Designing a minibinder against an Actibacterium phasin domain-containing protein

The binder covers a long, mostly helical surface on this phasin domain-containing protein from Actibacterium. Leucines, methionines and aromatic rings make much of that surface hydrophobic, with glutamines and charged side chains scattered among them.

Target sequence: MSTKTPLSIFPAGDTEGFSALSTFGTSIMENMGRYGTEVVEFMSLRLQEDFKTQHELMQCRDMSKLAEIQSRYLKTAMDQYSAETGKLMKMGTEIFGDAFKNAKS

The starting binder, a 92-residue helical miniprotein: NEKMKIIIILLMLLNIIPDIVFFKKFGVSEKIIKKFLKKMFKKLKKDAKELKDDKEAKKEILKIIDKISKVSDKDLKEAFKEIKKLFKKYLN

Predicted starting complex, target first:
């Protein structure tokens, strides 16, 4: 999440306020880099799974095997979505926590 | 055999929609998603164009691919509804 807030919204001009705002922005950008990397890597993983499953389905000539392939795909996808959601939410919580701590130091 | 090919194409289209929704929910821009969809849909469009026996299904599938490619929530919901409609036709 990028900051779109102008400096004029924060108490700019105070002795500690300007430094804290700058530190806050730097911490968010660094942690958003990690978040962004994780999301892109997950997207690549999901698309690779989609291509793999596409190939398996295209080779299939039997409805029971087709159902098996699709069921395995769905189970894998649901497990991956659940794990990634937890991971991304934890990272989001850390972004604001780290930014706040760094701004105070 | 073309019926099976149509079912396989519909499954692949159905599988990508939740991925797109997830990516959007967690902040992936529509521009980035469209870029990856172009790559994935190139082969899918080719497979759909090879359909010869059911020209109505071919037309509807190509239309669904176009809707998903727009990545908007409205177009994704419409595409999902059309996919379900085609599934009911071929699972009868």
């Amino acid at each position: 999440m990028s900051t779109k807030t102008p400096l004029s919204i924060f108490p700019a001009g105070d002795t500690e306020g300007f430094s804290a705002l700058s530190t806050f922005g730097t911490s968010i950008m660094e942690n958003m880099g990690r978040y962004g990397t994780e999301v892109v890597e997950f997207m690549s993983l999901r698309l690779q799974e989609d291509f793999k499953t596409q190939h398996e389905l295209m080779q299939c000539r039997d409805m029971s095997k087709l159902a098996e392939i699709q069921s395995r795909y769905l189970k894998t996808a649901m497990d991956q979505y659940s794990a990634e959601t937890g991971k991304l939410m934890k990272m989001g919580t850390e972004i604001f926590g780290d930014a706040f701590k760094n701004a105070k130091s | 055999n073309e019926k099976m090919k149509i079912i396989i194409i519909l499954l692949m289209l159905l599988n990508i929609i939740p991925d797109i929704v997830f990516f959007k929910k967690f902040g992936v821009s529509e521009k980035i998603i469209k870029k990856f969809l172009k790559k994935m849909f190139k082969k899918l469009k080719k497979d759909a164009k090879e359909l010869k026996d059911d020209k109505e299904a071919k037309k509807e599938i190509l239309k669904i691919i176009d809707k998903i490619s727009k990545v908007s929530d409205k177009d994704l919901k419409e595409a999902f509804k059309e996919i379900k409609k085609l599934f009911k036709k071929y699972l009868n």

All structures and binding effects here come from computer modelling, not from measurement. Each design makes one edit to the template, meaning the best binder so far, and is judged against it.

1. The F26Y mutant is predicted to bind the target about as well as the template does. On binder helix 1, F26 lies against target T85 and L88 and makes a backbone hydrogen bond with target Y35. Tyrosine keeps all but the T85 contact, and its hydroxyl brings no evident benefit. F26 stays.

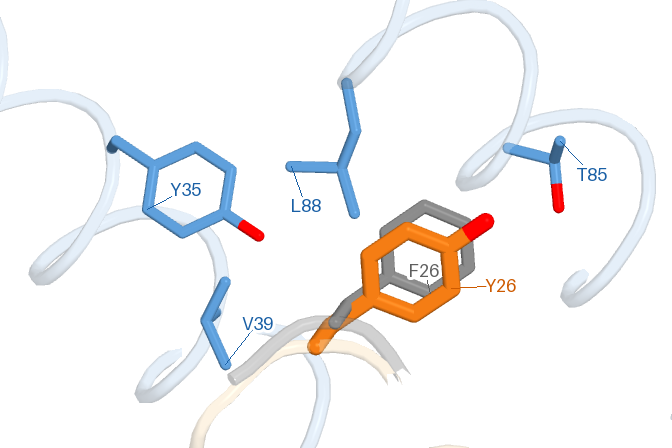
F26Y beside target Y35, V39, T85 and L88, with the old side chain gray, the new one orange and target residues blue. Only one of the repeated predictions is pictured each time, with dashes for its possible hydrogen bonds; the text goes by what most predictions agree on, which may be fewer bonds.

2. Predicted outcome of D19I: greatly destabilizes the complex. The helix 1 aspartate forms a salt bridge with target R46 and hydrogen-bonds to target Y81, despite sitting near the target's negatively charged D50. Isoleucine offers neither charge nor side-chain hydrogen bonding, a likely cause, though the variant cannot be placed reliably enough to read its contacts. D19 stays.

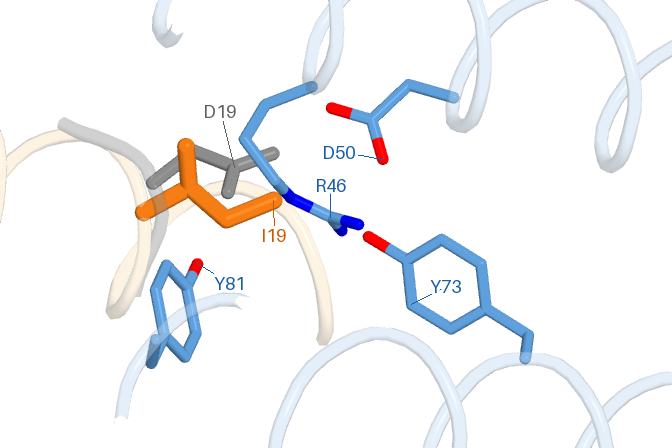
D19I laid onto the template's pose, with target R46, D50, Y73 and Y81.

3. The F36Y variant — no gain, no loss expected. On binder helix 2, phenylalanine touches target M43 and L47, while tyrosine holds only L47. Contacts also shift along helix 1, where binder F26 takes over target F42 and E84 from binder F22. The template is unchanged.

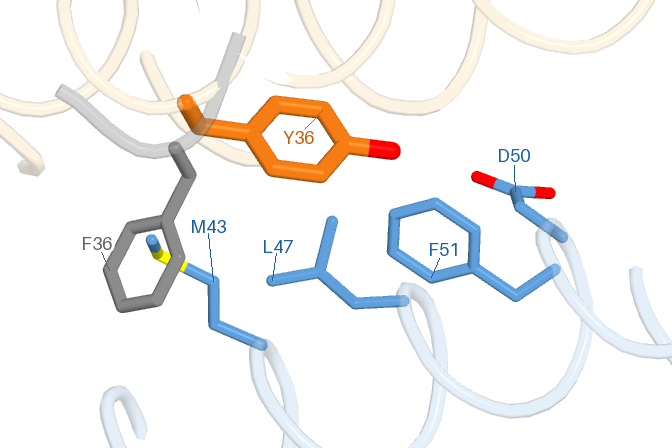
F36Y with target M43, L47, D50 and F51.

4. The M4L mutant should, by prediction, bind much as the template does. Near the start of binder helix 1, methionine rests against target R61, D62, M63 and L66. Leucine gives up D62 but keeps the rest, so a shorter hydrophobic side chain seems adequate. The edit is not carried forward.

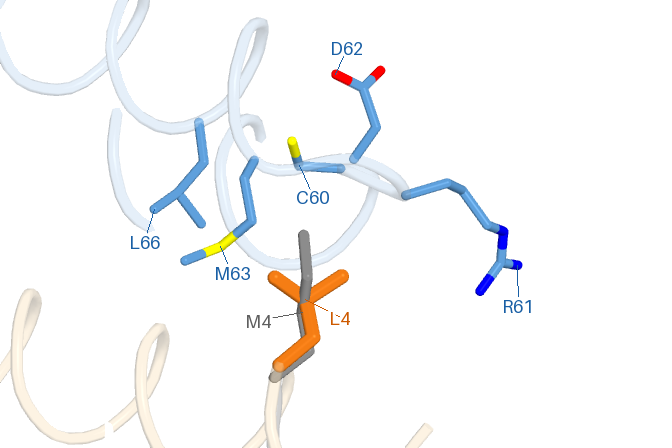
M4L with target R61, D62, M63 and L66.

5. Computed outcome of K43R: leaves the complex about as stable as before. This helix 2 lysine only grazes target Q54. Arginine preserves the positive charge and also brushes target M58, probably too lightly to matter. The binder keeps K43.

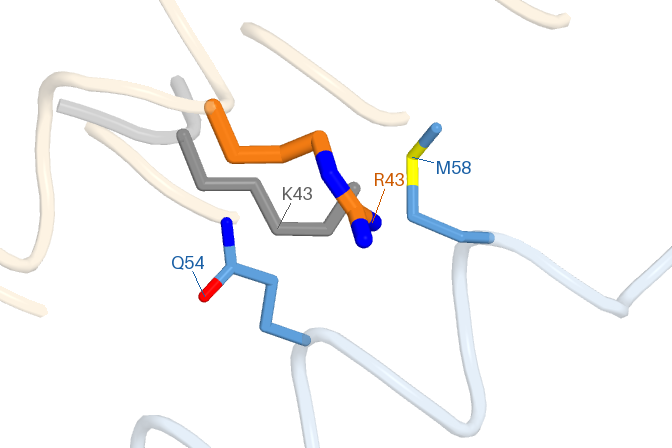
K43R with target Q54 and M58.

6. The F22L variant — no predicted gain or loss. The ring on binder helix 1 sits among target F42, Y81, E84 and L88, whereas leucine reaches only F42 and Y81. Binder F26 leaves target T85 and picks up V39 and F42, which may compensate for the smaller side chain. F22 stays.

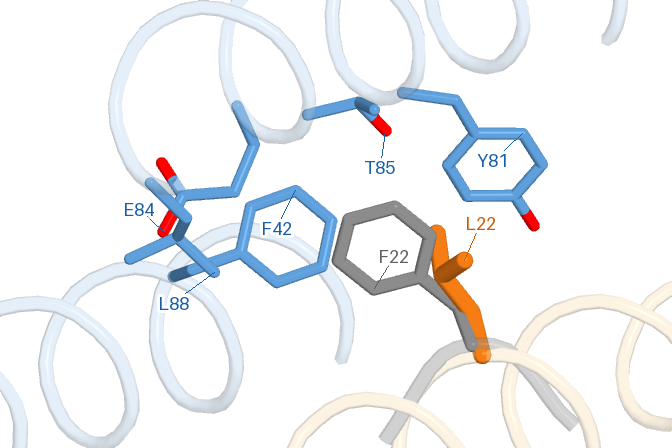
F22L with target F42, Y81, E84 and L88.

7. The F26G mutant is expected to bind about as avidly as the template. Removing the ring gives up target T85 and L88, and the hydrogen bond to Y35 goes too, leaving faint contact with Y35 and V39. New contacts elsewhere may offset this, including binder I16 with target D50 and binder F23 with target L47. The template keeps F26.

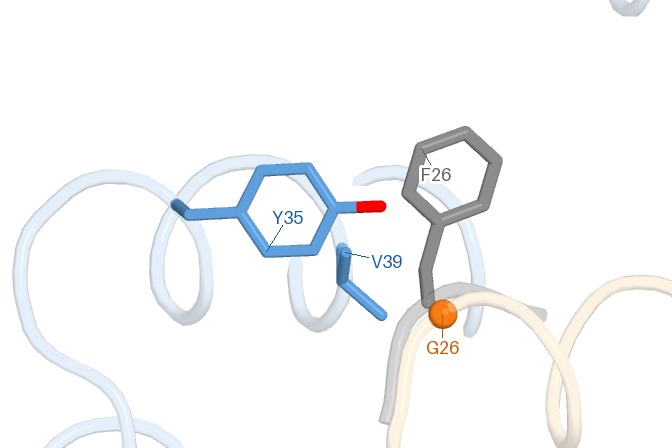
F26G with target Y35 and V39, the old binder laid onto the new pose.

8. Modelled outcome of D47E: leaves the stability of the complex essentially unchanged. The aspartate on binder helix 2 scarcely reaches target M58. Glutamate, a methylene longer, settles against it, but an acidic side chain probably gains little from meeting methionine. The edit is set aside.

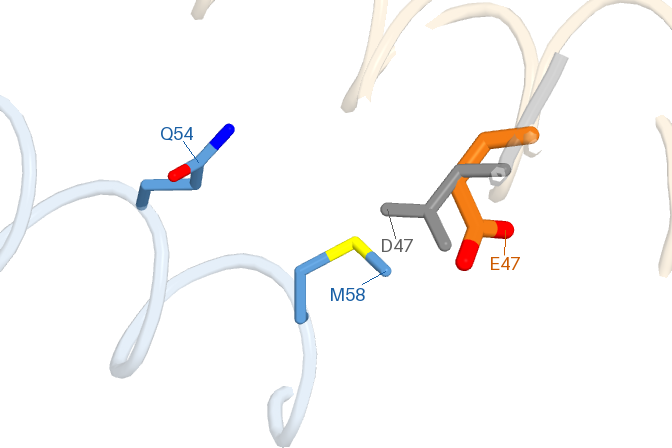
D47E with target Q54 and M58.

9. The L11S variant — neither gain nor loss in predicted binding. Leucine on binder helix 1 contacts target L57, L66 and Q70, and the small, polar serine retains only Q70. Binder I7 now meets target L66, perhaps making up for some of the lost hydrophobic contact. L11 stays.

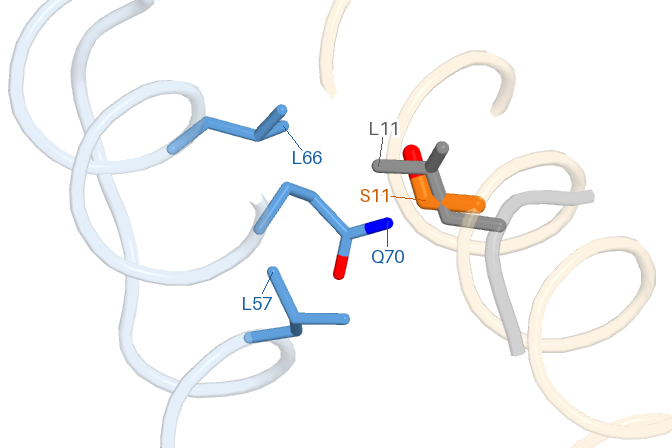
L11S with target L57, L66 and Q70.

10. The L11I mutant is predicted to bind on a par with the template. Isoleucine keeps target L66 and Q70 but loses L57. Together with the serine result, this suggests that the binder does not depend on reaching L57 from here. The template again keeps leucine.

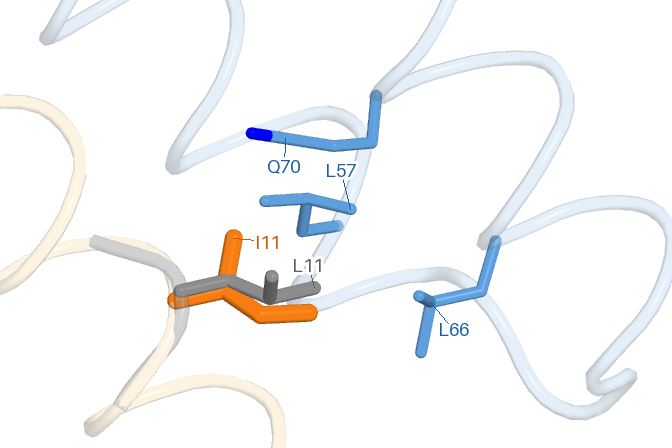
L11I with target L57, L66 and Q70.

11. Predicted outcome of I68V: stabilizes the complex. The position is on binder helix 3, and neither side chain makes lasting contact with the target. Elsewhere, binder M12 gains target D50 and binder F26 gains target V39 and F42, while binder P18, D19 and F22 lose packing against target Y81, R46 and F42, respectively. Trimming a methyl group might let the binder's helices settle differently, but the contacts do not clearly explain the gain. This design becomes the template.

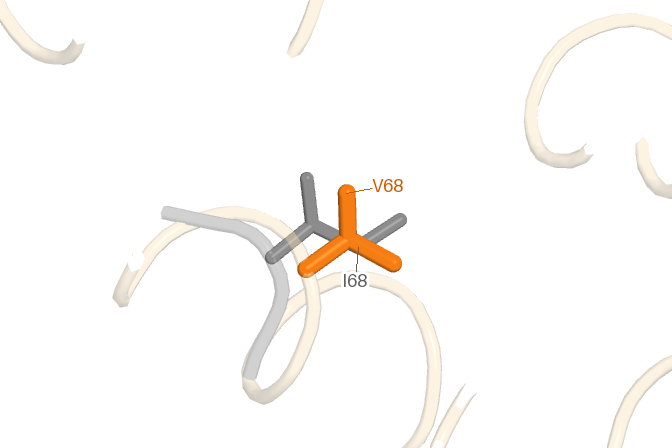
I68V, with no target residue near enough to be drawn.

12. The L37Y variant — a keeper, predicted to bind the target better. Leucine on binder helix 2 only skims target L47. Tyrosine lies against it and hydrogen-bonds to target D50, so a ring tipped with a hydroxyl seems to suit this partly hydrophobic, partly acidic patch. Binder P18, D19 and F22 also recover the packing they had just lost, while binder F26 lets go of target V39, F42 and E84. The template now carries I68V and L37Y.

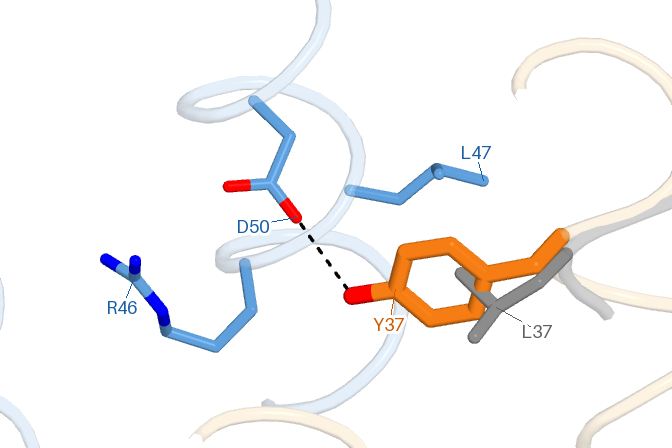
L37Y with target R46, L47 and D50.

13. The D19P mutant is expected to bind far less avidly than the template. Proline touches target Y81 but loses the hydrogen bonding to it and the salt bridge with target R46. Binder Y37 also loses its bond to target D50. Proline may strain helix 1, but since isoleucine fares badly here too, the missing carboxylate is the simplest shared explanation. D19 stays.

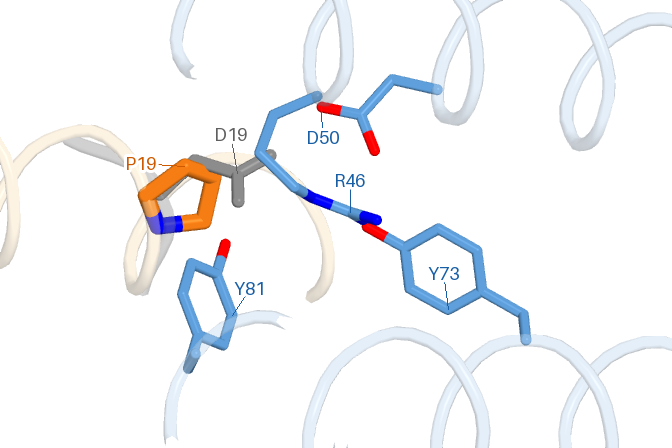
D19P with target R46, D50, Y73 and Y81.

14. Computed outcome of I8L: strongly destabilizes the complex. On binder helix 1, both isomers contact target L57, M58 and L66, so the contacts do not account for the loss. Possibly isoleucine, which branches closer to the backbone, fits this hydrophobic patch in a way leucine cannot. I8 stays.

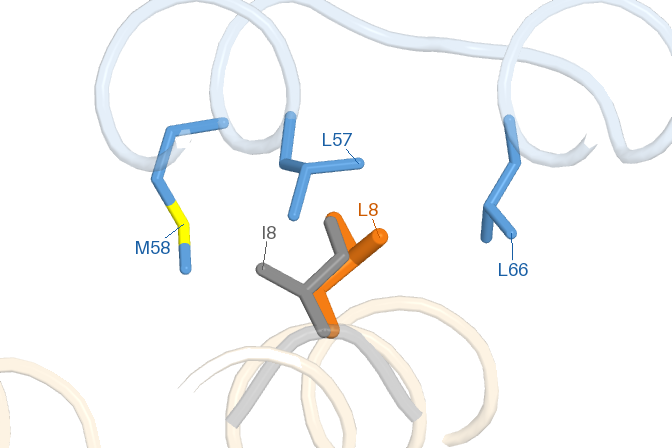
I8L with target L57, M58 and L66.

15. The F36K variant — no gain, no loss in modelled binding. In this template, binder F36 contacts target M43. Lysine reaches both M43 and L47, presumably through its hydrocarbon stem. The hydrogen bond from binder Y37 to target D50 disappears without evident cost, a reason not to credit that bond alone for the L37Y gain. F36 stays.

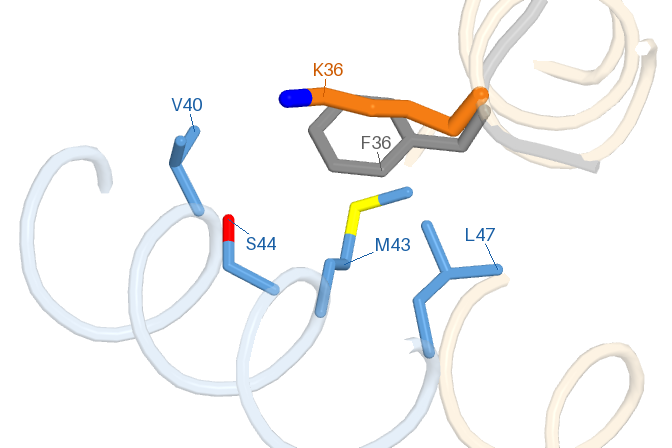
F36K with target V40, M43, S44 and L47.

16. The I32P mutant is predicted to bind much as the template does. Early in binder helix 2, isoleucine now has only glancing contact with target M43, and proline has no consistent partner. There is little contact to lose, and proline is often tolerated near the start of a helix. The edit is not adopted.

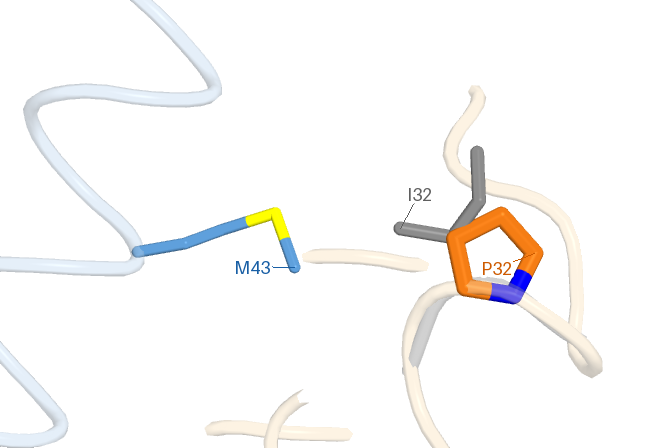
I32P with target M43.

The best design overall is design 12, the starting binder plus I68V and L37Y. It is predicted to bind better than the start, and its interface is modelled with confidence.

Final sequence: NEKMKIIIILLMLLNIIPDIVFFKKFGVSEKIIKKFYKKMFKKLKKDAKELKDDKEAKKEILKIIDKVSKVSDKDLKEAFKEIKKLFKKYLN

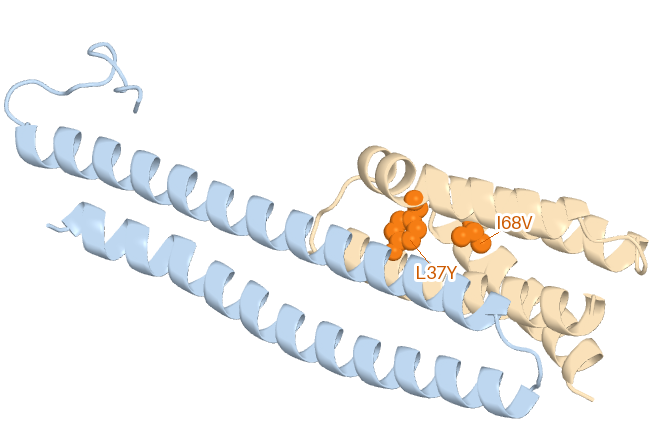
The whole final complex, with the target pale blue, the binder pale orange and the side chains from L37Y and I68V as orange spheres.

The predictions favor a binder that lays helix 1 along the target, supported by helix 2. The clearest preferences are aspartate at binder position 19, facing target R46 and Y81, and isoleucine at position 8, against target L57, M58 and L66. Binder N15 hydrogen-bonds to target Q70 and Y73, and binder M12, F23 and M40 add packing, though no edit tests them.

Predicted binding improves with tyrosine at binder position 37, beside target L47 and D50, and with valine at 68, apparently indirectly. Binder positions 4, 11, 22, 26, 32, 36, 43 and 47 tolerate the single edits tried without benefiting. What the predictions argue against is replacing D19 with a nonpolar residue, or treating leucine as interchangeable with isoleucine at position 8.